# Mutating an antibody Fv against a Sulfuracidifex UPF0033 protein

The target was a UPF0033 domain-containing protein from Sulfuracidifex, possibly just one domain of it.

Target sequence: MRSEVNLVGLCCSVPQLIVYSKVKKMKDNDVLEVVVERGSSQEQDVVMVIKKFGIDLVYSDEGDLRRYVIELPKARPRGLP

Starting Fv: VH: QVQLVESGGGLIQPGGSLRLSCAASGFDVSISNMSWVRQAPGKGLEWVSVITYRGSTNYADSVKGRFTISRDNSKNTLYLQMNSLRAEDTAVYYCARLMLVAALFNYWGQGTLVTVSS VL: QSALTQPPSASGSPGQSVTISCTGTSSDFGGSNYVSWYQQHPGKAPKLMIYEVSRRPSGVPDRFSGSKSGNTASLTVSGLQAEDEADYYCSSGDSSLLTFVFGGGTKLTVL

Structure prediction before any mutation:
């Protein structure tokens, strides 16, 4: 299944919780696209989740927005918030 | 700072065997989808093999039964065991990391040359 | 297993646009939009230029663009520069079958 989550305009801890929840529920052959404002706190939250899960990804820029394409998380890091 | 460094290439006679290694750094091979892609001198790219993060494998028809892809997670290293080598296996062999569902190869090594000649 | 079909060569003058085609079957494309393009300079490893038909990885100049219509994908290089002279490969695959295919390659010459 392919899905998109748009984090533009969200702040604080909400983007990290959304991305973490989405990634944790991913199954085989799932693809998740995450849209953030480039250089924003939402992007920092996405990068943090990506690193914690060891996720394969590519990303591309669409003006001021950045689109991450994420595949199934391969590991479950210990102590993830 | 993802790096992939292939080694183990060389000159071998037809019917011989070689094992290629791909040392990875900057990521964990045990949770990655990995592939071998080869390129005969002056020719195009040819996909050779894949190993998924779950350990499933597949091979191009031209090498099935002769080549085996594997990994050693403690050494963060991918391998290609090549048996019953033929002249048409002569190529530069690239190690690559792939995004499996998107079917793309986002990181490549510099390659190692295998020459099969009598 | 088959190769995707590309023209063996293409050329253009600096500043012009060149389009390279990549044709296969529905099964070659895994019944989907998973087409990628790679640039390879002599003696170097391939570099990802386009993924998912038309998306450009960060760091790839916007003069590289991709499209697909039916079973033909296209790479367009606009505003040709000397450094664009390289070999170009399309690729696709099927994650259910664990099979992957490259095109035969196109040598792009900048005149």
């Amino acid at each position: 299944m392919r899905s998109e989550v748009n984090l533009v305009g969200l702040c604080c801890s909400v983007p990290q919780l959304i991305v973490y929840s989405k990634v944790k529920k991913m199954k085989d052959n799932d693809v998740l696209e995450v849209v953030v404002e480039r250089g924003s706190s939402q992007e920092q939250d996405v990068v943090m989740v990506i690193k914690k899960f060891g996720i394969d990804l590519v990303y591309s820029d669409e003006g001021d927005l950045r689109r991450y394409v994420i595949e199934l998380p391969k590991a479950r890091p210990r102590g993830l918030p | 700072q993802v790096q992939l460094v292939e080694s183990g290439g060389g000159l071998i006679q037809p019917g011989g065997s070689l094992r290629l290694s791909c040392a990875a750094s900057g990521f964990d091979v045990s949770i990655s989808n990995m592939s071998w892609v080869r390129q005969a001198p002056g020719k195009g790219l040819e996909w050779v093999s894949v190993i998924t993060y779950r350990g499933s494998t597949n091979y191009a028809d031209s090498v099935k039964g002769r080549f085996t892809i594997s990994r050693d997670n403690s050494k963060n290293t991918l391998y290609l065991q090549m048996n019953s080598l033929r002249a048409e296996d002569t190529a530069v062999y690239y190690c690559a990391r792939l995004m499996l569902v998107a079917a793309l190869f986002n990181y490549w090594g510099q390659g190692t040359l295998v020459t099969v000649s009598s | 297993q088959s190769a995707l079909t590309q023209p063996p060569s293409a050329s253009g003058s600096p500043g012009q646009s060149v389009t390279i085609s990549c044709t296969g079957t529905s099964s070659d494309f895994g019944g989907s939009n998973y087409v990628s393009w790679y640039q390879q300079h002599p003696g170097k490893a391939p570099k990802l230029m386009i993924y998912e038909v038309s998306r450009r990885p960060s760091g790839v100049p916007d003069r590289f663009s991709g499209s697909k219509s039916g079973n033909t994908a296209s790479l367009t290089v606009s505003g040709l520069q000397a450094e664009d002279e390289a070999d170009y490969y399309c690729s696709s695959g099927d994650s259910s079958l664990l099979t992957f295919v490259f095109g035969g390659g196109t040598k792009l010459t900048v005149l």

The site spanned strand residues, including Arg2, Glu33, Asp56 to Asp61 and Val69 to Glu71, and loop residues, including Asp28, Asn29 and Leu72 to Arg76. Antibody residues are marked HC (heavy chain) or LC (light chain) and numbered sequentially along each chain; unmarked residues belong to the target.

All structures and binding effects here were computed, and none was measured. Each variant was built on the running best and compared with it.

## HC Met99→Tyr / LC Arg55→Gln

This variant scored below the starting design and could not be placed reliably. HC Met99 had lain against Asp56, Leu57, Val58, Val69 and Glu71, where a rigid ring may fit poorly. LC Gln55 could not keep the arginine's salt bridge to Glu33.

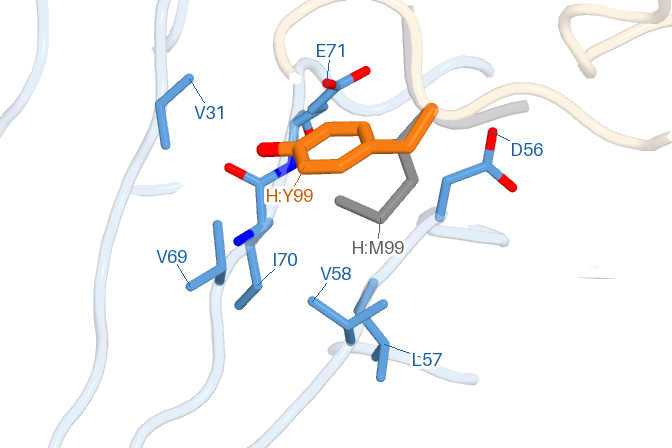
HC Met99→Tyr overlaid on the earlier pose near Asp56, Val58 and Glu71, with the old side chain gray, the new one orange and target residues blue. These views use one predicted model apiece and draw its polar contacts as dashes; some don't hold up in repeat predictions, and the text doesn't count them.

## LC Ser58→Lys / Ser95→Thr

The calculation disfavored this pair, and its pose was uncertain. LC Ser58 had packed against Tyr59 and made a backbone-to-backbone hydrogen bond with it, which a long lysine might disturb. LC Ser95 had made no lasting contact.

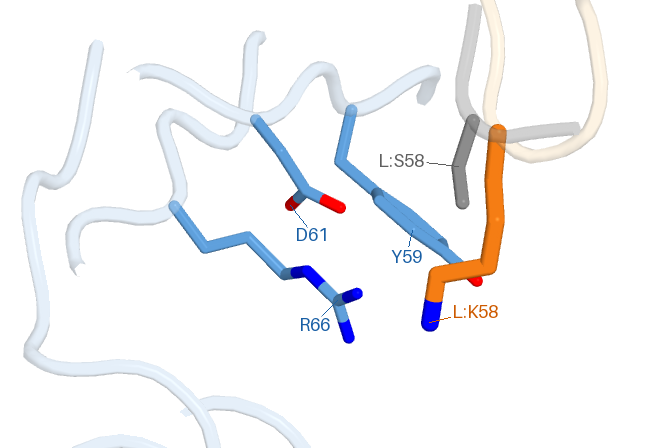
LC Ser58→Lys overlaid on the earlier pose near Tyr59 and Asp61.

## HC Val101→Met / LC Ser58→Gly

These mutations scored above the starting design and became the running best. HC Met101 kept valine's contacts with Asn29, Val31 and Glu71, including the backbone hydrogen bond to Glu71. LC Gly58 stopped packing against Tyr59 but retained the backbone bond, suggesting its side chain was dispensable. HC Arg54 added packing against Asp28.

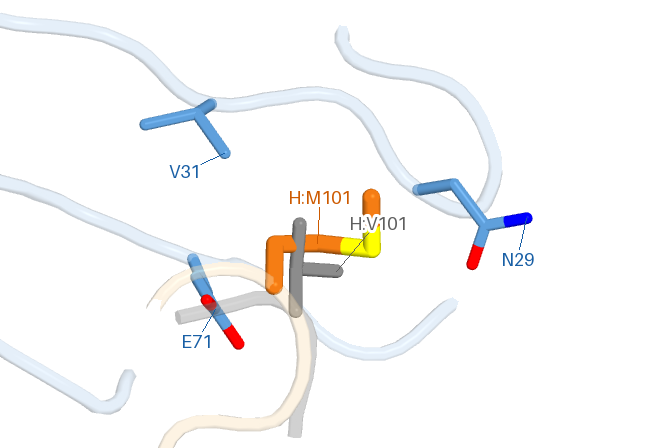
HC Val101→Met beside Asn29, Val31 and Glu71.

## HC Ile31→Ser / Leu100→Arg / LC Tyr51→Phe / Arg56→Phe

The variant scored far below the running best, with no dependable pose. HC Leu100 had bonded to Glu71 through its backbone, and LC Tyr51 had hydrogen-bonded to Ser60. The other two positions had made little contact, and no single cause could be identified.

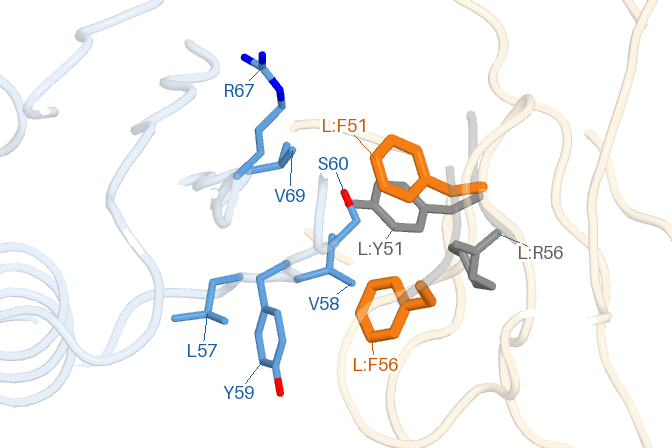
LC Tyr51→Phe / Arg56→Phe overlaid on the earlier pose near Val58, Tyr59 and Ser60.

## HC Tyr53→Asn / LC Arg55→Thr

This pair was strongly disfavored, leaving the binding mode unresolved. HC Tyr53 had hydrogen-bonded to Asp28 and rested on Lys74. Removing LC Arg55 again sacrificed the Glu33 salt bridge, which perhaps outweighed any repulsion from nearby Arg2 and Arg67.

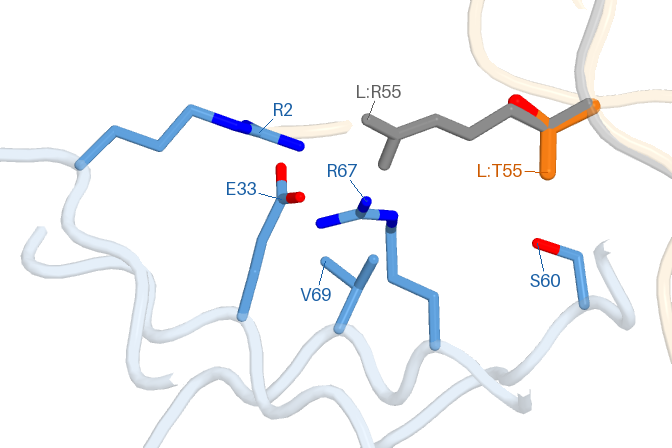
LC Arg55→Thr overlaid on the earlier pose near Arg2, Glu33 and Arg67.

## HC Ser30→Asp / Tyr53→Phe / Arg97→Tyr / Leu104→Ile

Together these scored far below the running best and gave no reliable complex. HC Tyr97 could not replace arginine's salt bridge to Asp56, and HC Phe53 lacked a hydroxyl for Asp28; either loss could have mattered. The other two residues had made no steady contact.

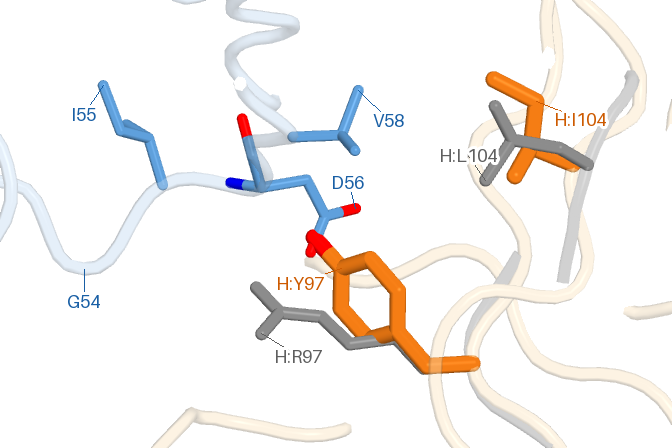
HC Arg97→Tyr / Leu104→Ile overlaid on the earlier pose near Asp56 and Val58.

## LC Pro57→Leu

The calculation favored this mutation, and it was carried forward. Proline had only grazed Val58 to Ser60, whereas leucine packed against Val58, a plausible hydrophobic gain. HC Asn106 also gained a hydrogen bond to Asp56, and LC Tyr51 now met Tyr59 and bonded to the Ser60 backbone.

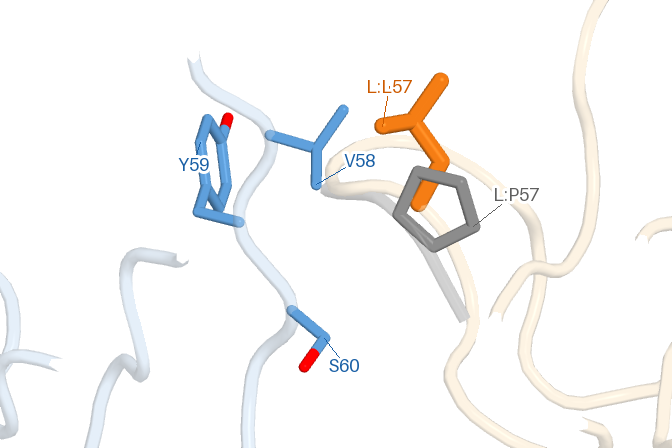
LC Pro57→Leu beside Val58, Tyr59 and Ser60.

## HC Asn33→Tyr

Tyrosine scored below the running best. Asparagine had only brushed Glu71 and Leu72, while the new ring packed against Pro73. These contacts did not explain the drop.

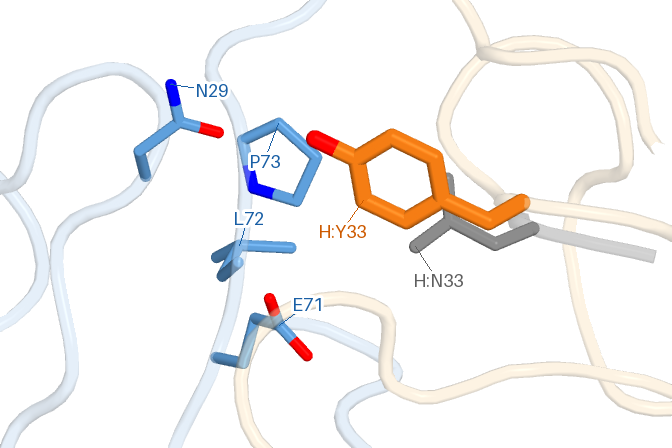
HC Asn33→Tyr beside Glu71, Leu72 and Pro73.

## HC Asp28→Glu / Arg54→Lys

Although both charges were conserved, the pair was strongly disfavored and its placement uncertain. HC Asp28 had made no steady contact, but HC Arg54 had formed a salt bridge with the target's Asp28. Lysine may not reproduce the geometry of arginine's broad guanidinium group.

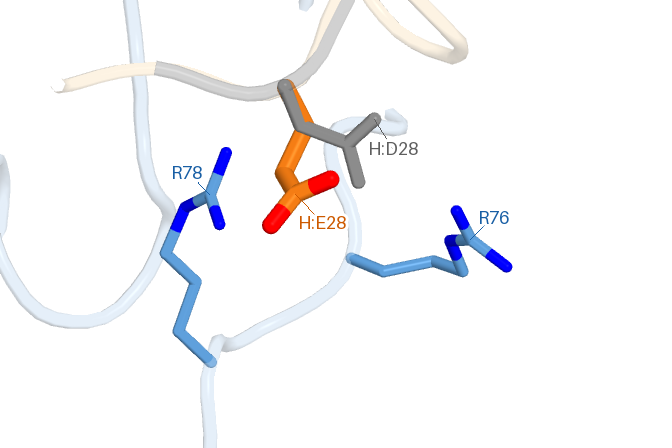
HC Asp28→Glu overlaid on the earlier pose near Arg76 and Arg78.

## HC Ser30→Lys / Asn33→Ser

This variant scored far below the running best, and the pose shifted. Neither new side chain held the target, and HC Asn33's light touch on Glu71 and Leu72 disappeared. So small a loss hardly explained the result.

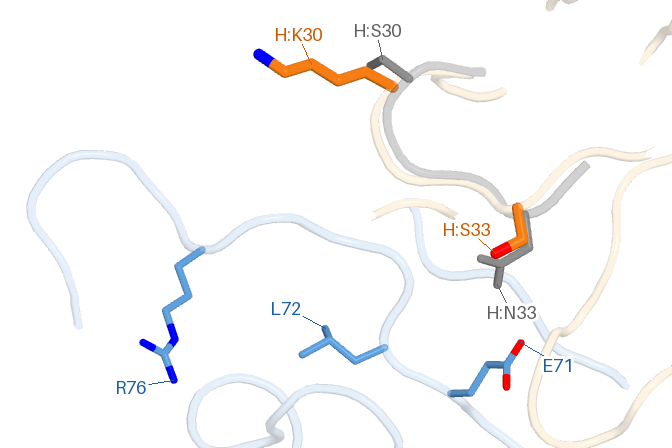
HC Ser30→Lys / Asn33→Ser near Glu71, Leu72 and Arg76.

## LC Tyr51→Asn / Arg56→Lys

The calculation strongly disfavored these mutations and settled on no clear pose. LC Tyr51, a framework residue, had covered Val58, Tyr59 and Ser60, while LC Arg56 had been marginal. Losing the ring seemed the likelier cause.

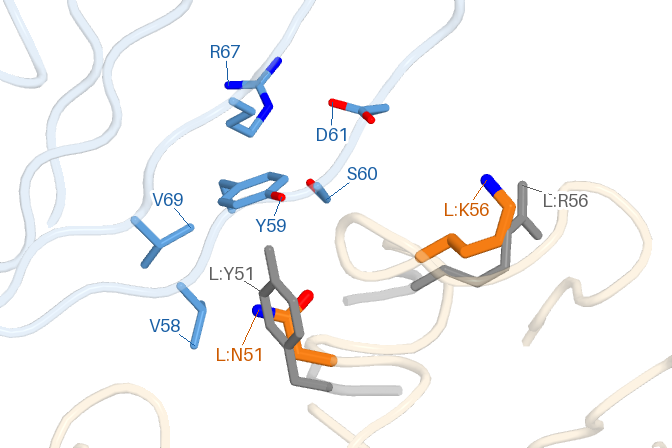
LC Tyr51→Asn / Arg56→Lys near Val58 to Asp61.

## HC Ala102→Leu / LC Tyr51→Phe

This pair scored above the running best and replaced it. HC Leu102 packed against hydrophobic Val69 in place of alanine's backbone bond to Glu71. LC Phe51 lost the Ser60 hydrogen bond but still covered Val58 to Ser60.

Elsewhere, LC Arg55 bonded to Ser60, HC Asn33 bonded to Glu71, HC Ile31 reached Pro73, and LC Glu52 no longer sat close to the like-charged Glu33. The gain could not be assigned to either mutation alone.

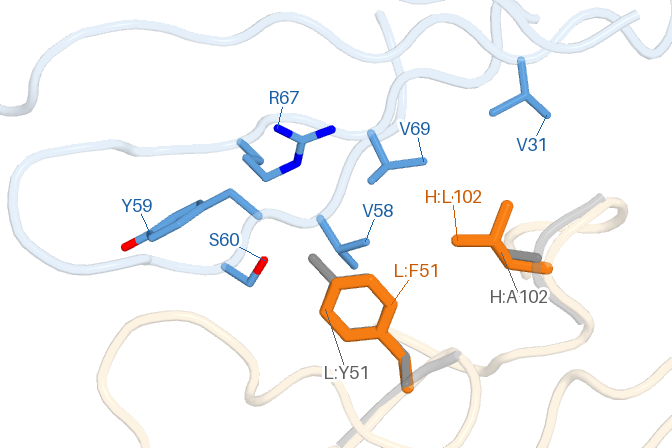
HC Ala102→Leu / LC Tyr51→Phe beside Val58, Ser60 and Val69.

## HC Ile31→Met / Asn33→Tyr / Tyr53→Asn / LC Thr99→Ile

The calculation favored this combination, making it the running best. HC Met31 kept Ala75 but left Pro73, and HC Tyr33 packed on Pro73 at the cost of the Glu71 hydrogen bond. HC Asn53 still bonded to Asp28, touched Pro73 and traded packing on Lys74 for a bond to its backbone. LC position 99 stayed out of contact.

HC Tyr33 had been disfavored alone, so its value probably depended on its neighbors.

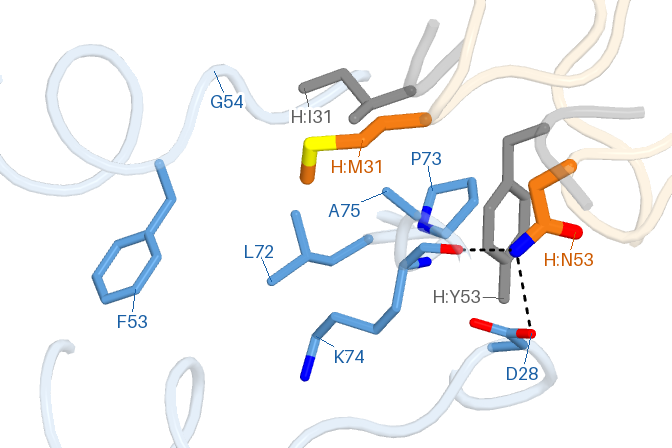
HC Ile31→Met / Tyr53→Asn beside Asp28, Pro73, Lys74 and Ala75.

## HC Asn53→Tyr

This reversion scored below the running best. Tyrosine kept the Asp28 and Pro73 contacts but lost the hydrogen bond to the Lys74 backbone, suggesting that the compact amide better suited this loop in the present background.

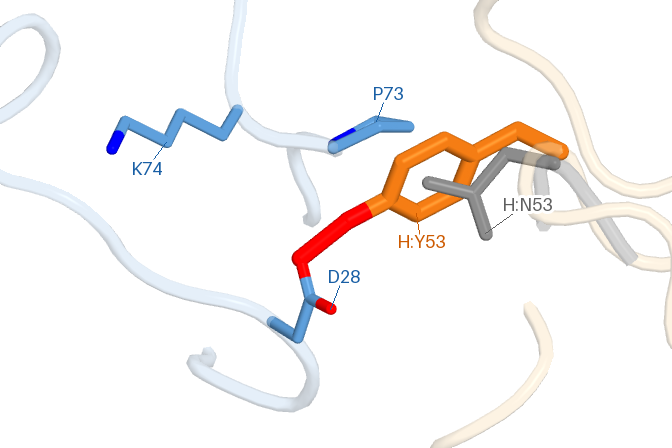
HC Asn53→Tyr beside Asp28, Pro73 and Lys74.

## HC Leu98→Ser / LC Glu52→Pro

The pair was strongly disfavored, and no trustworthy pose emerged. HC Leu98 had only skimmed Asp56, but LC Glu52 had formed a salt bridge with Arg2. Proline removed that charge and may also have strained the loop.

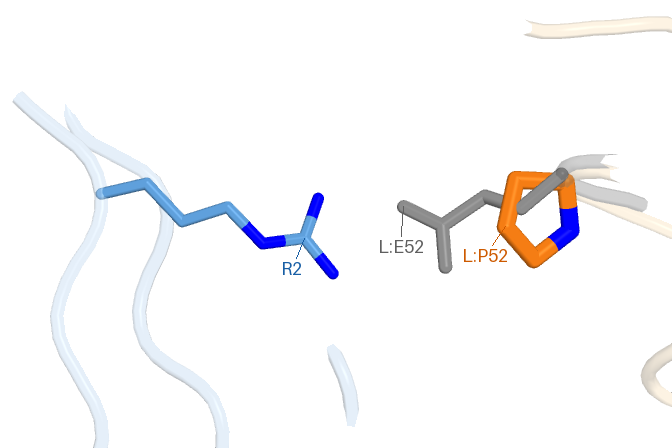
LC Glu52→Pro overlaid on the earlier pose near Arg2.

## HC Met31→Ile / Tyr33→Asn

Restoring both original residues scored below the running best. HC Ile31 moved from Ala75 to Pro73 and Lys74, and HC Asn33 regained Glu71 in place of Pro73. HC Asn53 lost its bond to the Lys74 backbone, suggesting that the three positions worked together.

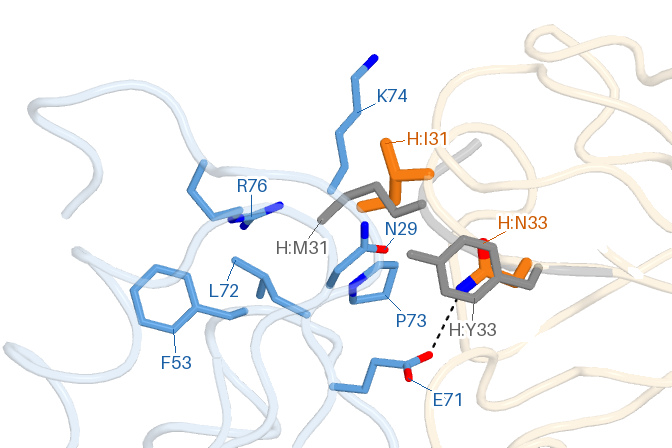
HC Met31→Ile / Tyr33→Asn beside Glu71, Pro73 and Lys74.

## LC Phe51→Gly

Glycine scored far below the running best. The packing of this position against Val58, Tyr59 and Ser60 vanished, and LC Arg55 now merely touched Ser60 without bonding to it. The ring appeared central to covering this strand.

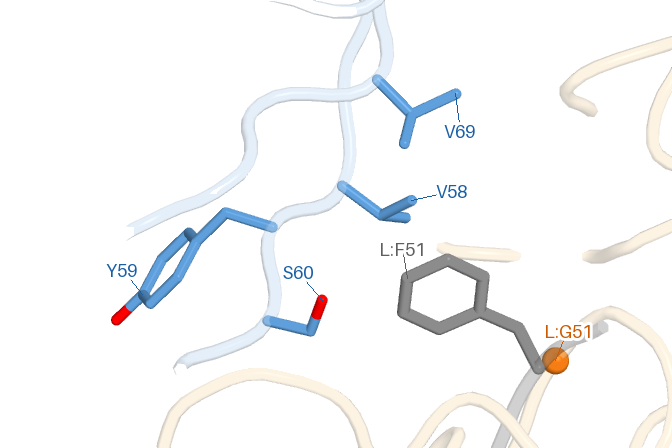
LC Phe51→Gly beside Val58, Tyr59 and Ser60.

## HC Arg54→Asn / Leu100→Tyr / Leu104→Trp / LC Glu52→Tyr

The calculation strongly disfavored this variant and could not position it reliably. It removed the charges that had paired with Asp28 and Arg2. Larger rings also replaced HC Leu100, whose backbone had bonded to Glu71, and HC Leu104, which had packed against Val58. Lost salt bridges or crowding could have been responsible.

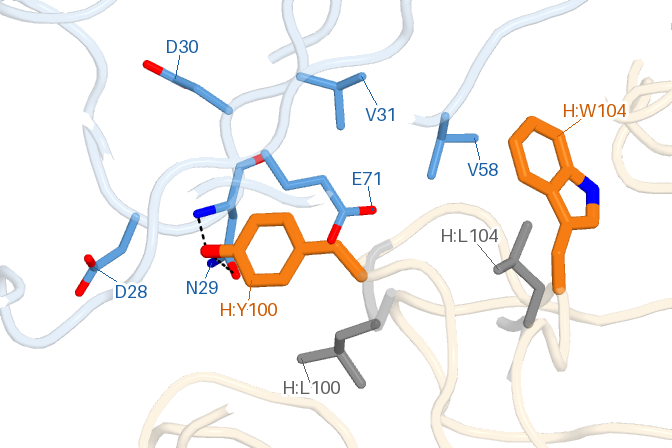
HC Leu100→Tyr / Leu104→Trp overlaid on the earlier pose near Asn29, Val58 and Glu71.

## The resulting design

The overall best carried HC Ile31→Met / Asn33→Tyr / Tyr53→Asn / Val101→Met / Ala102→Leu and LC Tyr51→Phe / Pro57→Leu / Ser58→Gly / Thr99→Ile. It scored far above the start, with a confidently predicted interface.

Final Fv: VH: QVQLVESGGGLIQPGGSLRLSCAASGFDVSMSYMSWVRQAPGKGLEWVSVITNRGSTNYADSVKGRFTISRDNSKNTLYLQMNSLRAEDTAVYYCARLMLMLALFNYWGQGTLVTVSS VL: QSALTQPPSASGSPGQSVTISCTGTSSDFGGSNYVSWYQQHPGKAPKLMIFEVSRRLGGVPDRFSGSKSGNTASLTVSGLQAEDEADYYCSSGDSSLLIFVFGGGTKLTVL

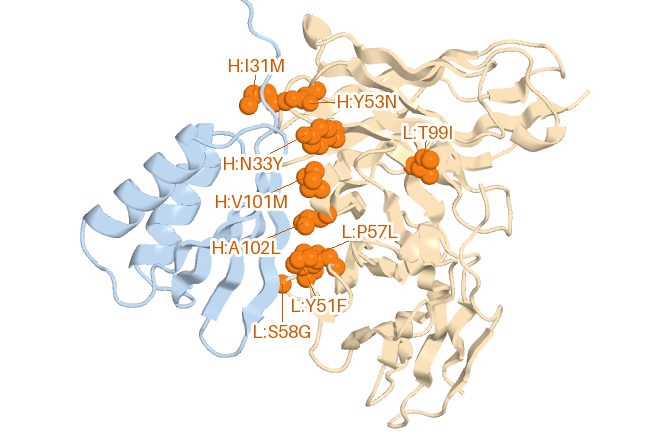
The final complex, with the target pale blue, the binder pale orange and side chains that differ from the start as orange spheres.

## What the predictions favored

The predictions favored nonpolar cover over the target's strands: an aromatic ring at LC 51 across Val58 to Ser60, leucines at LC 57 and HC 104 on Val58, and leucine at HC 102 on Val69. Methionines at HC 99 and 101 lay against Glu71 and its neighbors. Backbone bonds joined HC 100 and 101 to Glu71, and LC Gly58 to Tyr59.

The favored designs kept four salt bridges: HC Arg54 to Asp28, HC Arg97 to Asp56, LC Glu52 to Arg2 and LC Arg55 to Glu33. Along the Pro73 to Ala75 loop, the calculation preferred HC Met31, Tyr33 and Asn53 as a set.

The clearest change to avoid was stripping the ring from LC 51. Every variant that replaced a salt-bridging residue was also disfavored, as were those with rings at HC 99 or 100 or lysine at LC 58, though each of these carried other mutations too.